The surface this binder covers is built mostly from two helices of the target, an NYN domain-containing protein from Archaea. Its middle is greasy, lined with valine, alanine and methionine, and a tyrosine stands toward one end. Acidic and basic side chains surround that strip, so a good partner must offer both oily and charged groups, each in the right place. The structures and effects described here were computed at the binding interface, not measured, and whether any of these designs binds in reality is unknown.

The target's sequence is: MAIKQKIGIQRIKEYLSARKEGRKKIGVLVDGPNMLRKEFNLNLKEIREILDSYGDVKIAKVFINQYAGEKLVEAIENQGFEPVVTSGDVDVKMAVEAMEIIYNDSIDVLALVTRDADFKAVLQKAMEKGKETIIIGAEPGFSAALKNAADIAICLNEDEE
The binder, a small helical protein of 68 residues, started as: NERLFRRAVRRLARALKARASSKKGRRVIELYAEYPVRNPRKFSSIEEVERDMRALLALFGALGDDDQ

Predicted starting complex, target first:
Amino acid sequence: MAIKQKIGIQRIKEYLSARKEGRKKIGVLVDGPNMLRKEFNLNLKEIREILDSYGDVKIAKVFINQYAGEKLVEAIENQGFEPVVTSGDVDVKMAVEAMEIIYNDSIDVLALVTRDADFKAVLQKAMEKGKETIIIGAEPGFSAALKNAADIAICLNEDEE
Amino acid sequence: NERLFRRAVRRLARALKARASSKKGRRVIELYAEYPVRNPRKFSSIEEVERDMRALLALFGALGDDDQ
């Protein structure tokens, strides 16, 4: 009997729990403009829960531009993330901070929440430095190159079994 | 020697910023360069820093004509 149903977040948590090996320290960076879009209905608490099933989240940041409203900033904080407000290019600041995590000996796992293939080079450097990598994205526009570059790829809105 | 390494990082950043093809490229080098300057022991060589800077430039399409 084949049952097709939406079991997204529980299935993801089970997958990660099965791969868990000890107490991993996780740094997660969220590409605000790329992922905090109305069509995705992204839930930062779900991302936190997914990662908590894999390790201890020590760094949790959402990158947003200087025009972000006070309500968005507050919502990010209430979901357990640090809003990083940057002037100009969010992706530049996020890439630099990702590189700093790669050199942070207290972090074992770099998790990036973005669809942007441009972050492939960051994932490659992370693995070179011995970091485990997780990429979390959503369709449409979730780069195949990005999914193939990470150790673990999670698609938030994928319903297929 | 950490002092020599920091000087090399600053020279490298200046050179790559001068050749960057975009404002975004210059900005990413400017922001990134402070990390190896403040944390020289995290890096195995100046060549590692250069690879990082070039990868960041490529990420944003800012390598210009010297990208072979």
């Amino acid at each position: 009997m084949a049952i097709k149903q939406k079991i997204g977040i529980q299935r993801i948590k089970e997958y990660l729990s099965a791969r868990k090996e000890g107490r991993k320290k996780i740094g997660v960076l969220v590409d605000g403009p790329n992922m905090l879009r109305k069509e995705f209905n992204l839930n930062l608490k779900e991302i936190r829960e997914i990662l908590d099933s894999y390790g201890d989240v020590k760094i949790a940041k959402v990158f947003i531009n200087q025009y972000a409203g006070e309500k968005l900033v507050e919502a990010i904080e209430n979901q357990g993330f640090e809003p990083v407000v940057t002037s100009g290019d969010v992706d530049v600041k996020m890439a630099v901070e990702a590189m700093e995590i790669i050199y942070n000996d207290s972090i074992d796992v770099l998790a990036l929440v973005t669809r942007d293939a441009d972050f492939k080079a960051v994932l490659q450097k992370a693995m070179e430095k011995g970091k485990e990598t997780i990429i979390i994205g959503a369709e449409p526009g979730f780069s195949a190159a990005l999914k193939n570059a990470a150790d673990i790829a999670i698609c938030l809105n994928e319903d297929e079994e | 020697n950490e002092r020599l390494f920091r000087r090399a990082v600053r020279r490298l950043a200046r050179a790559l910023k001068a050749r960057a093809s975009s404002k975004k490229g210059r900005r990413v080098i400017e922001l990134y360069a402070e990390y190896p300057v403040r944390n020289p022991r995290k890096f195995s060589s100046i060549e590692e820093v250069e690879r990082d800077m070039r990868a960041l430039l490529a990420l944003f399409g800012a390598l210009g004509d010297d990208d072979q």

On the target, D91, V92, A95, V96, M99 and Y103 follow one another along one helix, while D118, F119, A121, K125 and K129 belong to another. The binder's helix 2 ran over the first: K24 paired with D91, V28 packed on V92, L31 on V96, Y32 on M99, and Y35 on E100 and Y103. In the loop that follows, K42 formed a salt bridge with the target's D105, and F43 lay on Y103. On the binder's helix 3, E48 and D52 engaged the target's Y103 and K125, L56 met M99, L59 met D118 and F119, and F60 covered D91, V92 and A95.

Each trial made one or more swaps in the working design, the best version so far. Swaps were carried forward only when the predicted affinity increased.

Trial 1 combined V28->A/D52->N. Predicted affinity was essentially unchanged, and the working design stayed as it was. On helix 2, V28 had packed on the target's V92, whereas A28 only grazed V92 and V96. On helix 3, N52 kept its packing on M99 and Y103 and its hydrogen bond to Y103. Being neutral, it replaced D52's salt bridge to K125 with a hydrogen bond, which may be why little was lost.

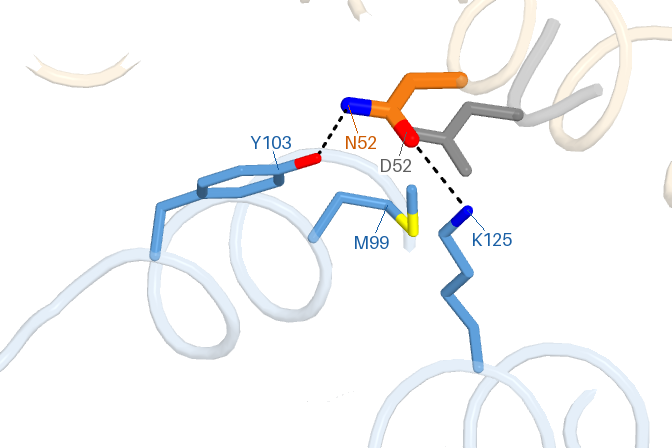
D52->N in the binder, old side chain gray and new one orange, near the target's M99, Y103 and K125 in blue. Each close-up shows one of several predicted models, with close polar atoms joined by dashes; the discussion ignores those that don't recur across predictions.

Trial 2 made a single swap, Y35->F. It was predicted to stabilize the complex, a plain gain, and F35 joined the working design. This helix 2 residue packed on the target's E100 and Y103 both before and after. The tyrosine's hydroxyl had shown no hydrogen bond to the target, so removing an unpaired polar group probably helped. K42 also exchanged its salt bridge with D105 for a hydrogen bond to the backbone of Y103.

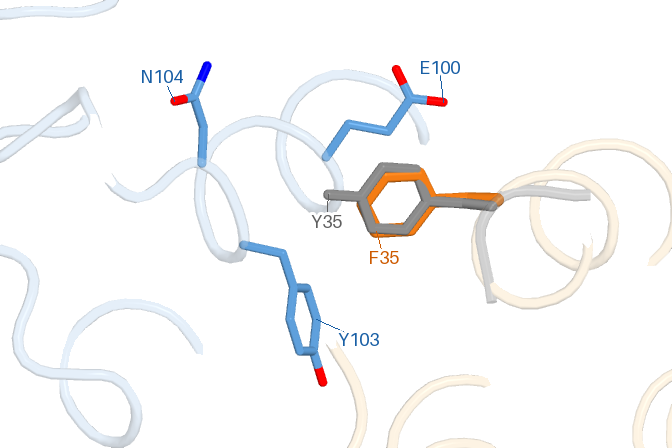
Y35->F in the binder, beside the target's E100, Y103 and N104.

Trial 3 changed two neighbors in the loop, K42->Q/F43->L. The pair was predicted to destabilize the complex severely, and neither swap was kept. K42 had packed on the target's Y103 and bonded to its backbone; Q42 merely brushed it. L43 still packed on Y103, but leucine has no aromatic ring to set against the tyrosine, a likely part of the cost. This trial alone could not separate the two swaps.

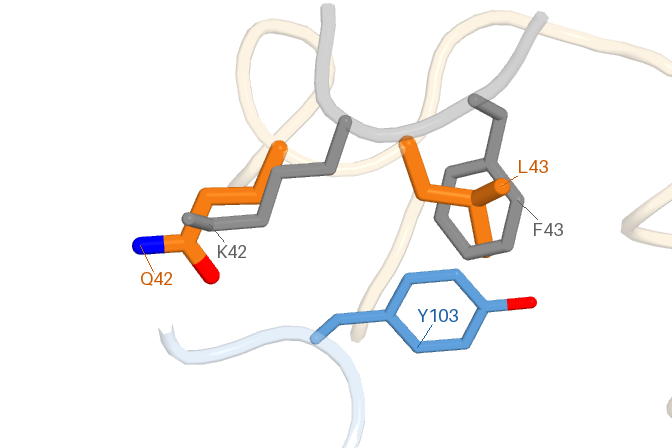
K42->Q and F43->L in the binder's loop, next to the target's Y103.

Trial 4 worked on helix 3 with A55->L/F60->R. Predicted affinity increased plainly, so both swaps entered the working design. A55 had touched nothing on the target, while L55 packed on A121 and K125. F60 had covered D91, V92 and A95, and R60 held no steady contact. The new greasy contact at 55 is the likelier source of the gain, though the two swaps were not tested apart.

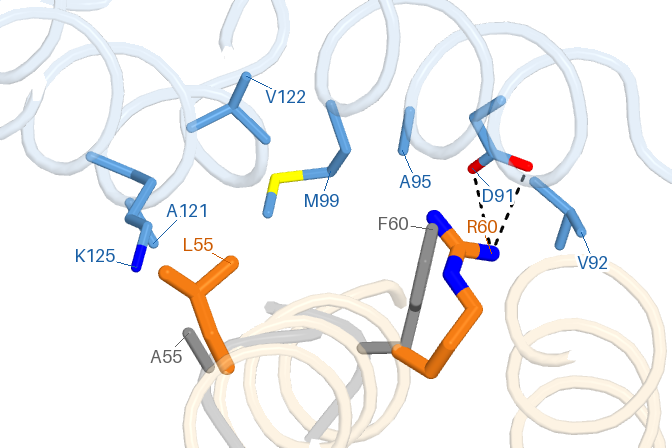
A55->L and F60->R on the binder's helix 3, with the target's D91, V92, A95, M99, A121, V122 and K125.

Trial 5 paired Y32->L/K42->V. Predicted affinity decreased sharply, and the working design was left alone. Y32, in the middle of helix 2, had packed on the target's V96 and M99; the smaller L32 reached only V96. V42 kept its packing on Y103 but, lacking a polar end, lost the hydrogen bond. K24 also lost its salt bridge with D91. The missing M99 contact probably mattered, but the swaps came together.

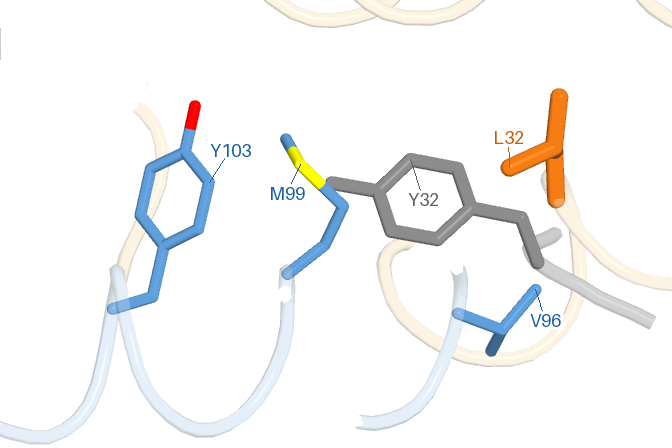
Y32->L in the binder, near the target's V96, M99 and Y103.

Trial 6 tested K23->R/L59->M. The predicted affinity hardly moved, and neither swap was retained. R23, on helix 2, gained a salt bridge with the target's D89 where K23 had made no steady contact. M59, on helix 3, packed on A95 and D118 just as L59 had. A salt bridge at an exposed edge often adds little, because water already satisfies both charges, and that may apply here.

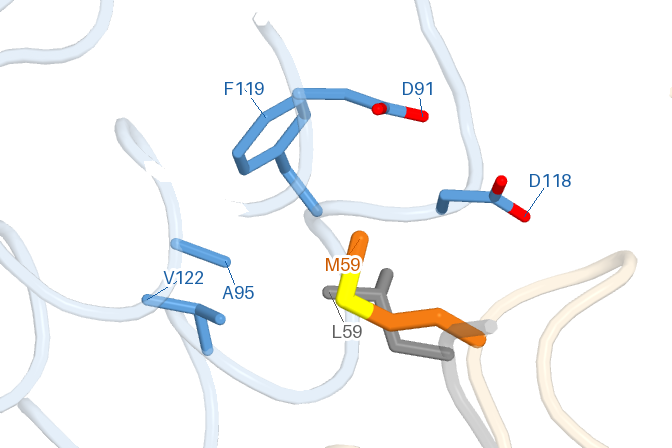
L59->M in the binder, among the target's D91, A95, D118, F119 and V122.

Trial 7 introduced L31->D/L63->N. No meaningful change in affinity was predicted, and the working design stood. L31 had packed on the target's K93 and V96, while D31 only skimmed V92 and V96. Position 63 lay away from the target with either residue. An acid beside valines would normally be expected to cost something, and the contacts do not explain why it did not.

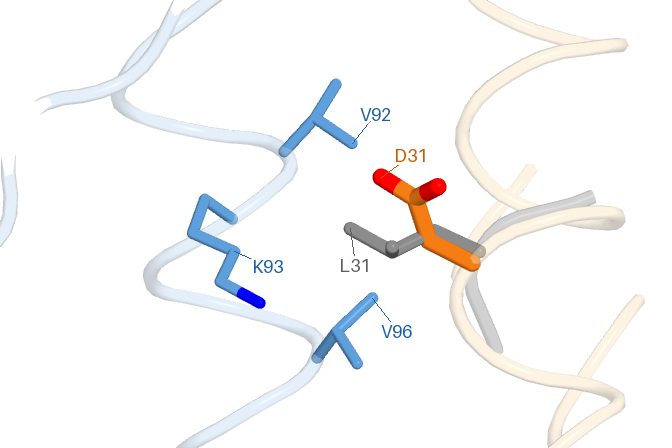
L31->D on the binder's helix 2, near the target's V92, K93 and V96.

Trial 8 was S21->T. Predicted affinity stayed level, and the swap was not adopted. Position 21 sits in the loop before helix 2 and met no target residue in either form, so one extra methyl group there had little to act on.

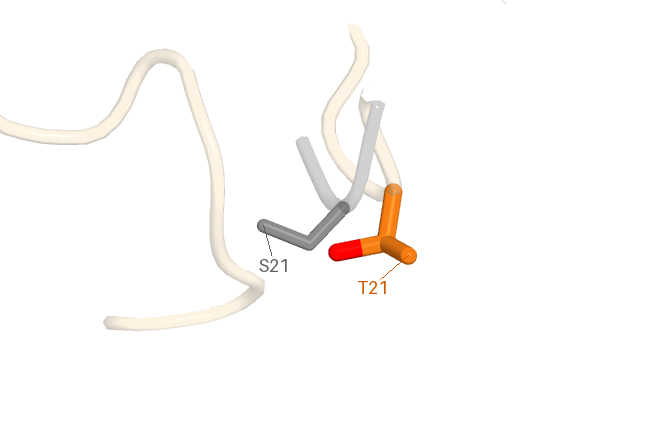
S21->T in the binder, with no target residue close by.

Trial 9 returned to the loop with K42->A alone. The complex was predicted to be about as stable as before, and K42 remained. Alanine gave up the hydrogen bond to the backbone of the target's Y103 and only grazed that residue. The lysine's contacts therefore seem to contribute little on balance, which shifts suspicion for the losses in trials 3 and 5 toward F43->L and Y32->L.

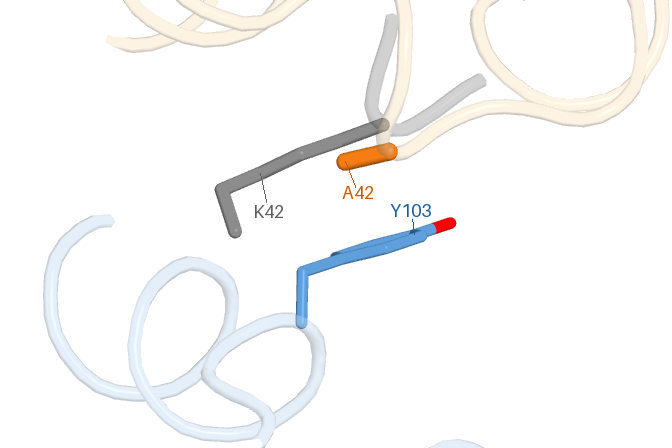
K42->A in the binder's loop, beside the target's Y103.

Trial 10 joined Y32->M/E48->Y. It was predicted to destabilize the complex by a wide margin, and both swaps were dropped. M32 still packed on the target's V96 and M99. At the start of helix 3, E48 had packed on Y103, hydrogen-bonded to it and formed a salt bridge with K129; Y48 did none of this. Tyrosine carries no negative charge to offer a lysine, a probable cause, though losing the ring at 32 may also have hurt.

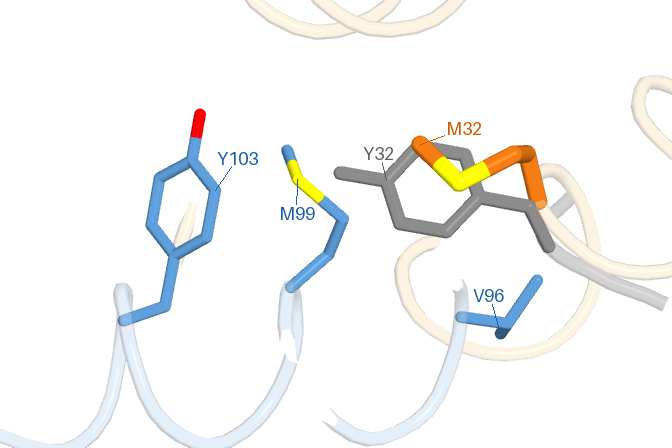
Y32->M in the binder, with the target's V96, M99 and Y103.

Trial 11 took L59->M by itself. Predicted affinity was again nearly flat, so L59 stayed. Both side chains packed on the target's A95 and D118, as might be expected of two flexible, greasy residues of similar size. L31 lost its packing on K93 and V96, with no clear penalty.

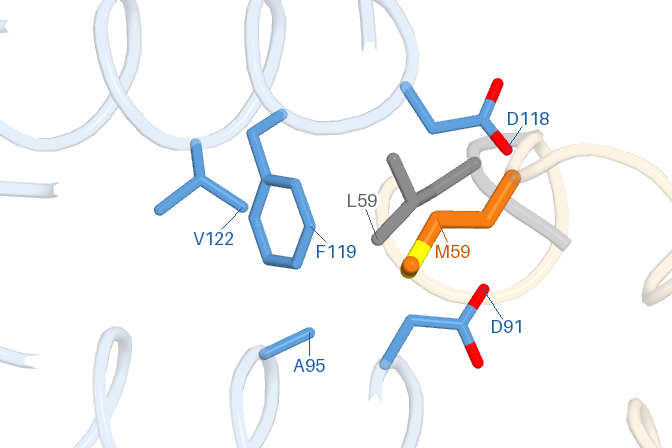
L59->M alone in the binder, near the target's D91, A95, D118, F119 and V122.

Trial 12 put L59->M/R60->L together. This pair was predicted to stabilize the complex plainly, and both swaps were carried forward. M59 now reached F119 as well as A95 and D118, and L60 lightly touched D91 and V92, where R60 had made no steady contact. Since L59->M alone had changed little, the gain points to R60->L or to the combination, perhaps because a greasy side chain suits the neighborhood of V92 better than a charged one.

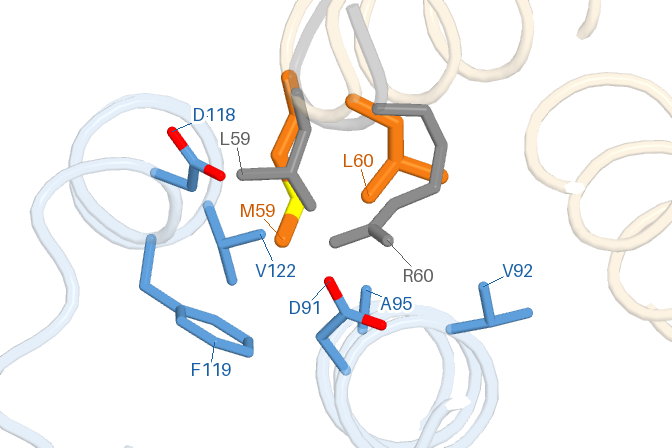
L59->M and R60->L in the binder, around the target's D91, V92, A95, D118, F119 and V122.

Trial 13 tried L55->A/L60->H. Predicted affinity decreased plainly, and the working design kept both leucines. A55 lost the packing on the target's A121 and K125, while H60 packed on V92 more firmly than L60 had. The small alanine leaving a greasy contact unfilled is the likelier reason, in keeping with trial 4, but the swaps were not separated.

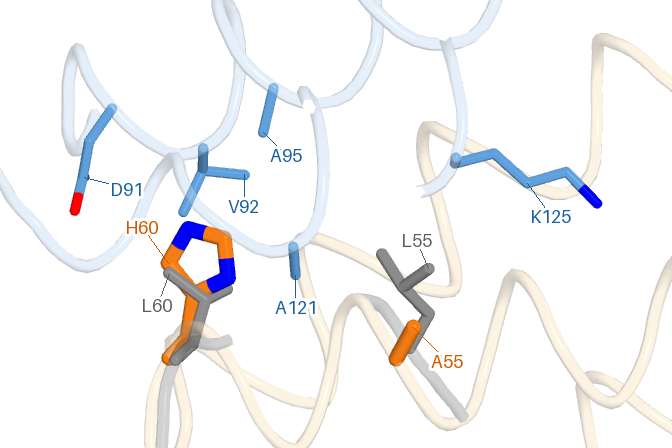
L55->A and L60->H in the binder, with the target's D91, V92, A95, A121 and K125.

Trial 14 placed tyrosine at two positions, F35->Y/L55->Y. A large loss of affinity was predicted, and neither was kept. Y35 still packed on the target's E100 and Y103, and Y55 on A121 and K125, so the contacts do not account for the size of the drop. Each swap added a hydroxyl with no hydrogen bond to the target, which may be part of the answer.

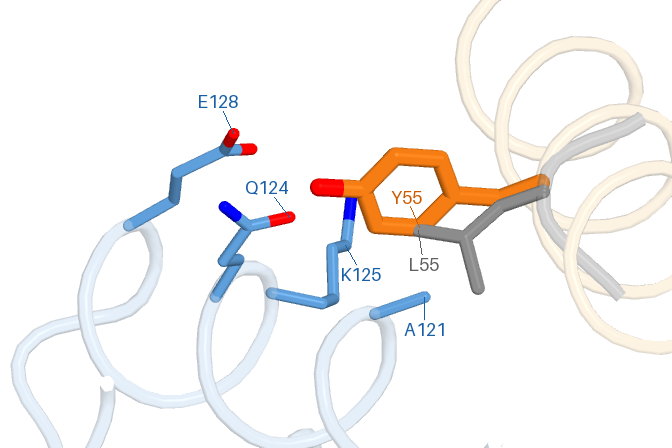
L55->Y in the binder, near the target's A121, Q124, K125 and E128.

Trial 15 reversed a charge on helix 1 with R11->E. Predicted affinity held steady, and R11 remained. Neither side chain had a steady contact with the target, so even a full change of charge probably lay too far away to matter.

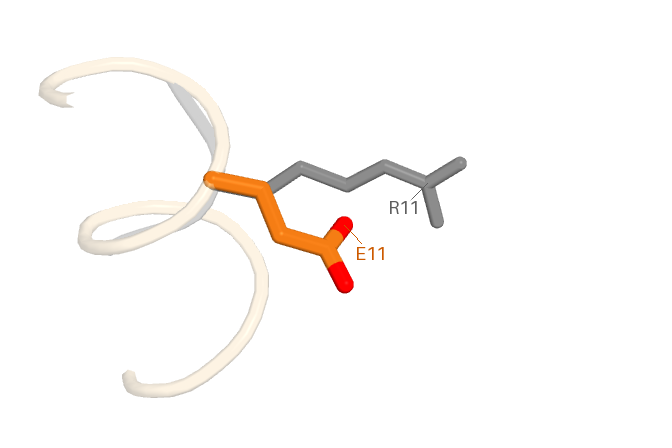
R11->E on the binder's helix 1, with no target residue close by.

Trial 16 tested M59->F. It was predicted to destabilize the complex, a plain loss, and M59 stayed. Both residues packed on the target's A95, D118 and F119, and L60 even gained packing on V92, so the contacts do not show the reason. A rigid, bulky ring may simply fit this spot less well than flexible methionine.

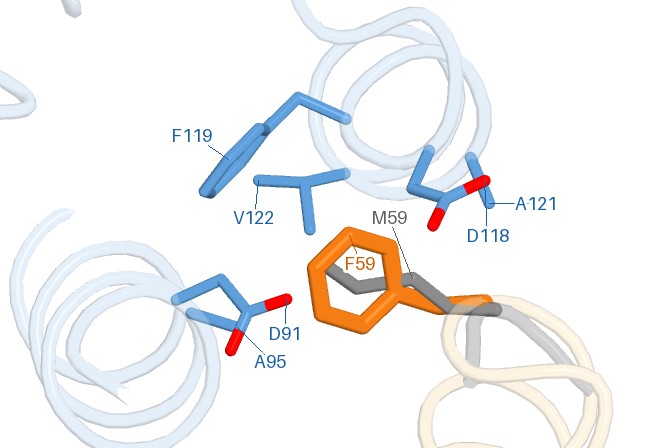
M59->F in the binder, among the target's D91, A95, D118, F119, A121 and V122.

The best design overall was therefore the one from trial 12. It differs from the start by Y35->F, A55->L, L59->M and F60->L, and its predicted affinity was much higher.
Its sequence is: NERLFRRAVRRLARALKARASSKKGRRVIELYAEFPVRNPRKFSSIEEVERDMRLLLAMLGALGDDDQ

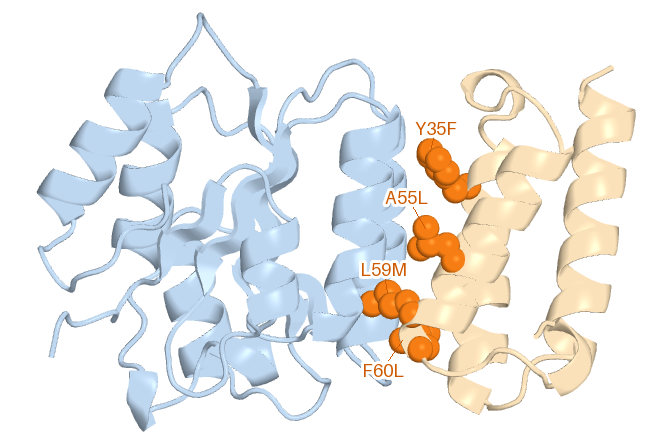
The whole final complex, target pale blue and binder pale orange, with the side chains that differ from the start as orange spheres.

What, then, does this target want from a binder? Along its greasy helix, the predictions favor an aromatic residue at 32 over V96 and M99, and phenylalanine rather than tyrosine at 35 against E100 and Y103. They also favor keeping phenylalanine at 43 on Y103. The evidence at 32 and 43 comes only from paired swaps. Near A121 and K125, position 55 appears to want a mid-sized greasy side chain: alanine and tyrosine both accompanied losses, again in pairs. At 59, leucine or methionine serves, and phenylalanine is best avoided. At 60, leucine looks preferable to arginine, with some doubt.

Charge belongs at the rim. An acid at 48 suits the target's K129 and Y103, and its loss came with a steep predicted decline. At 52, an acid or its neutral amide seems acceptable, while K24 faces the acidic D89 and D91. K42 can apparently be trimmed to alanine at little cost, and positions 11 and 21, which lie away from the target, offer little to gain. The broader lesson is to fill the greasy strip with side chains that fit, to set acids opposite lysines, and to avoid adding polar groups that find no partner. A preserved contact is not proof of a preserved fit.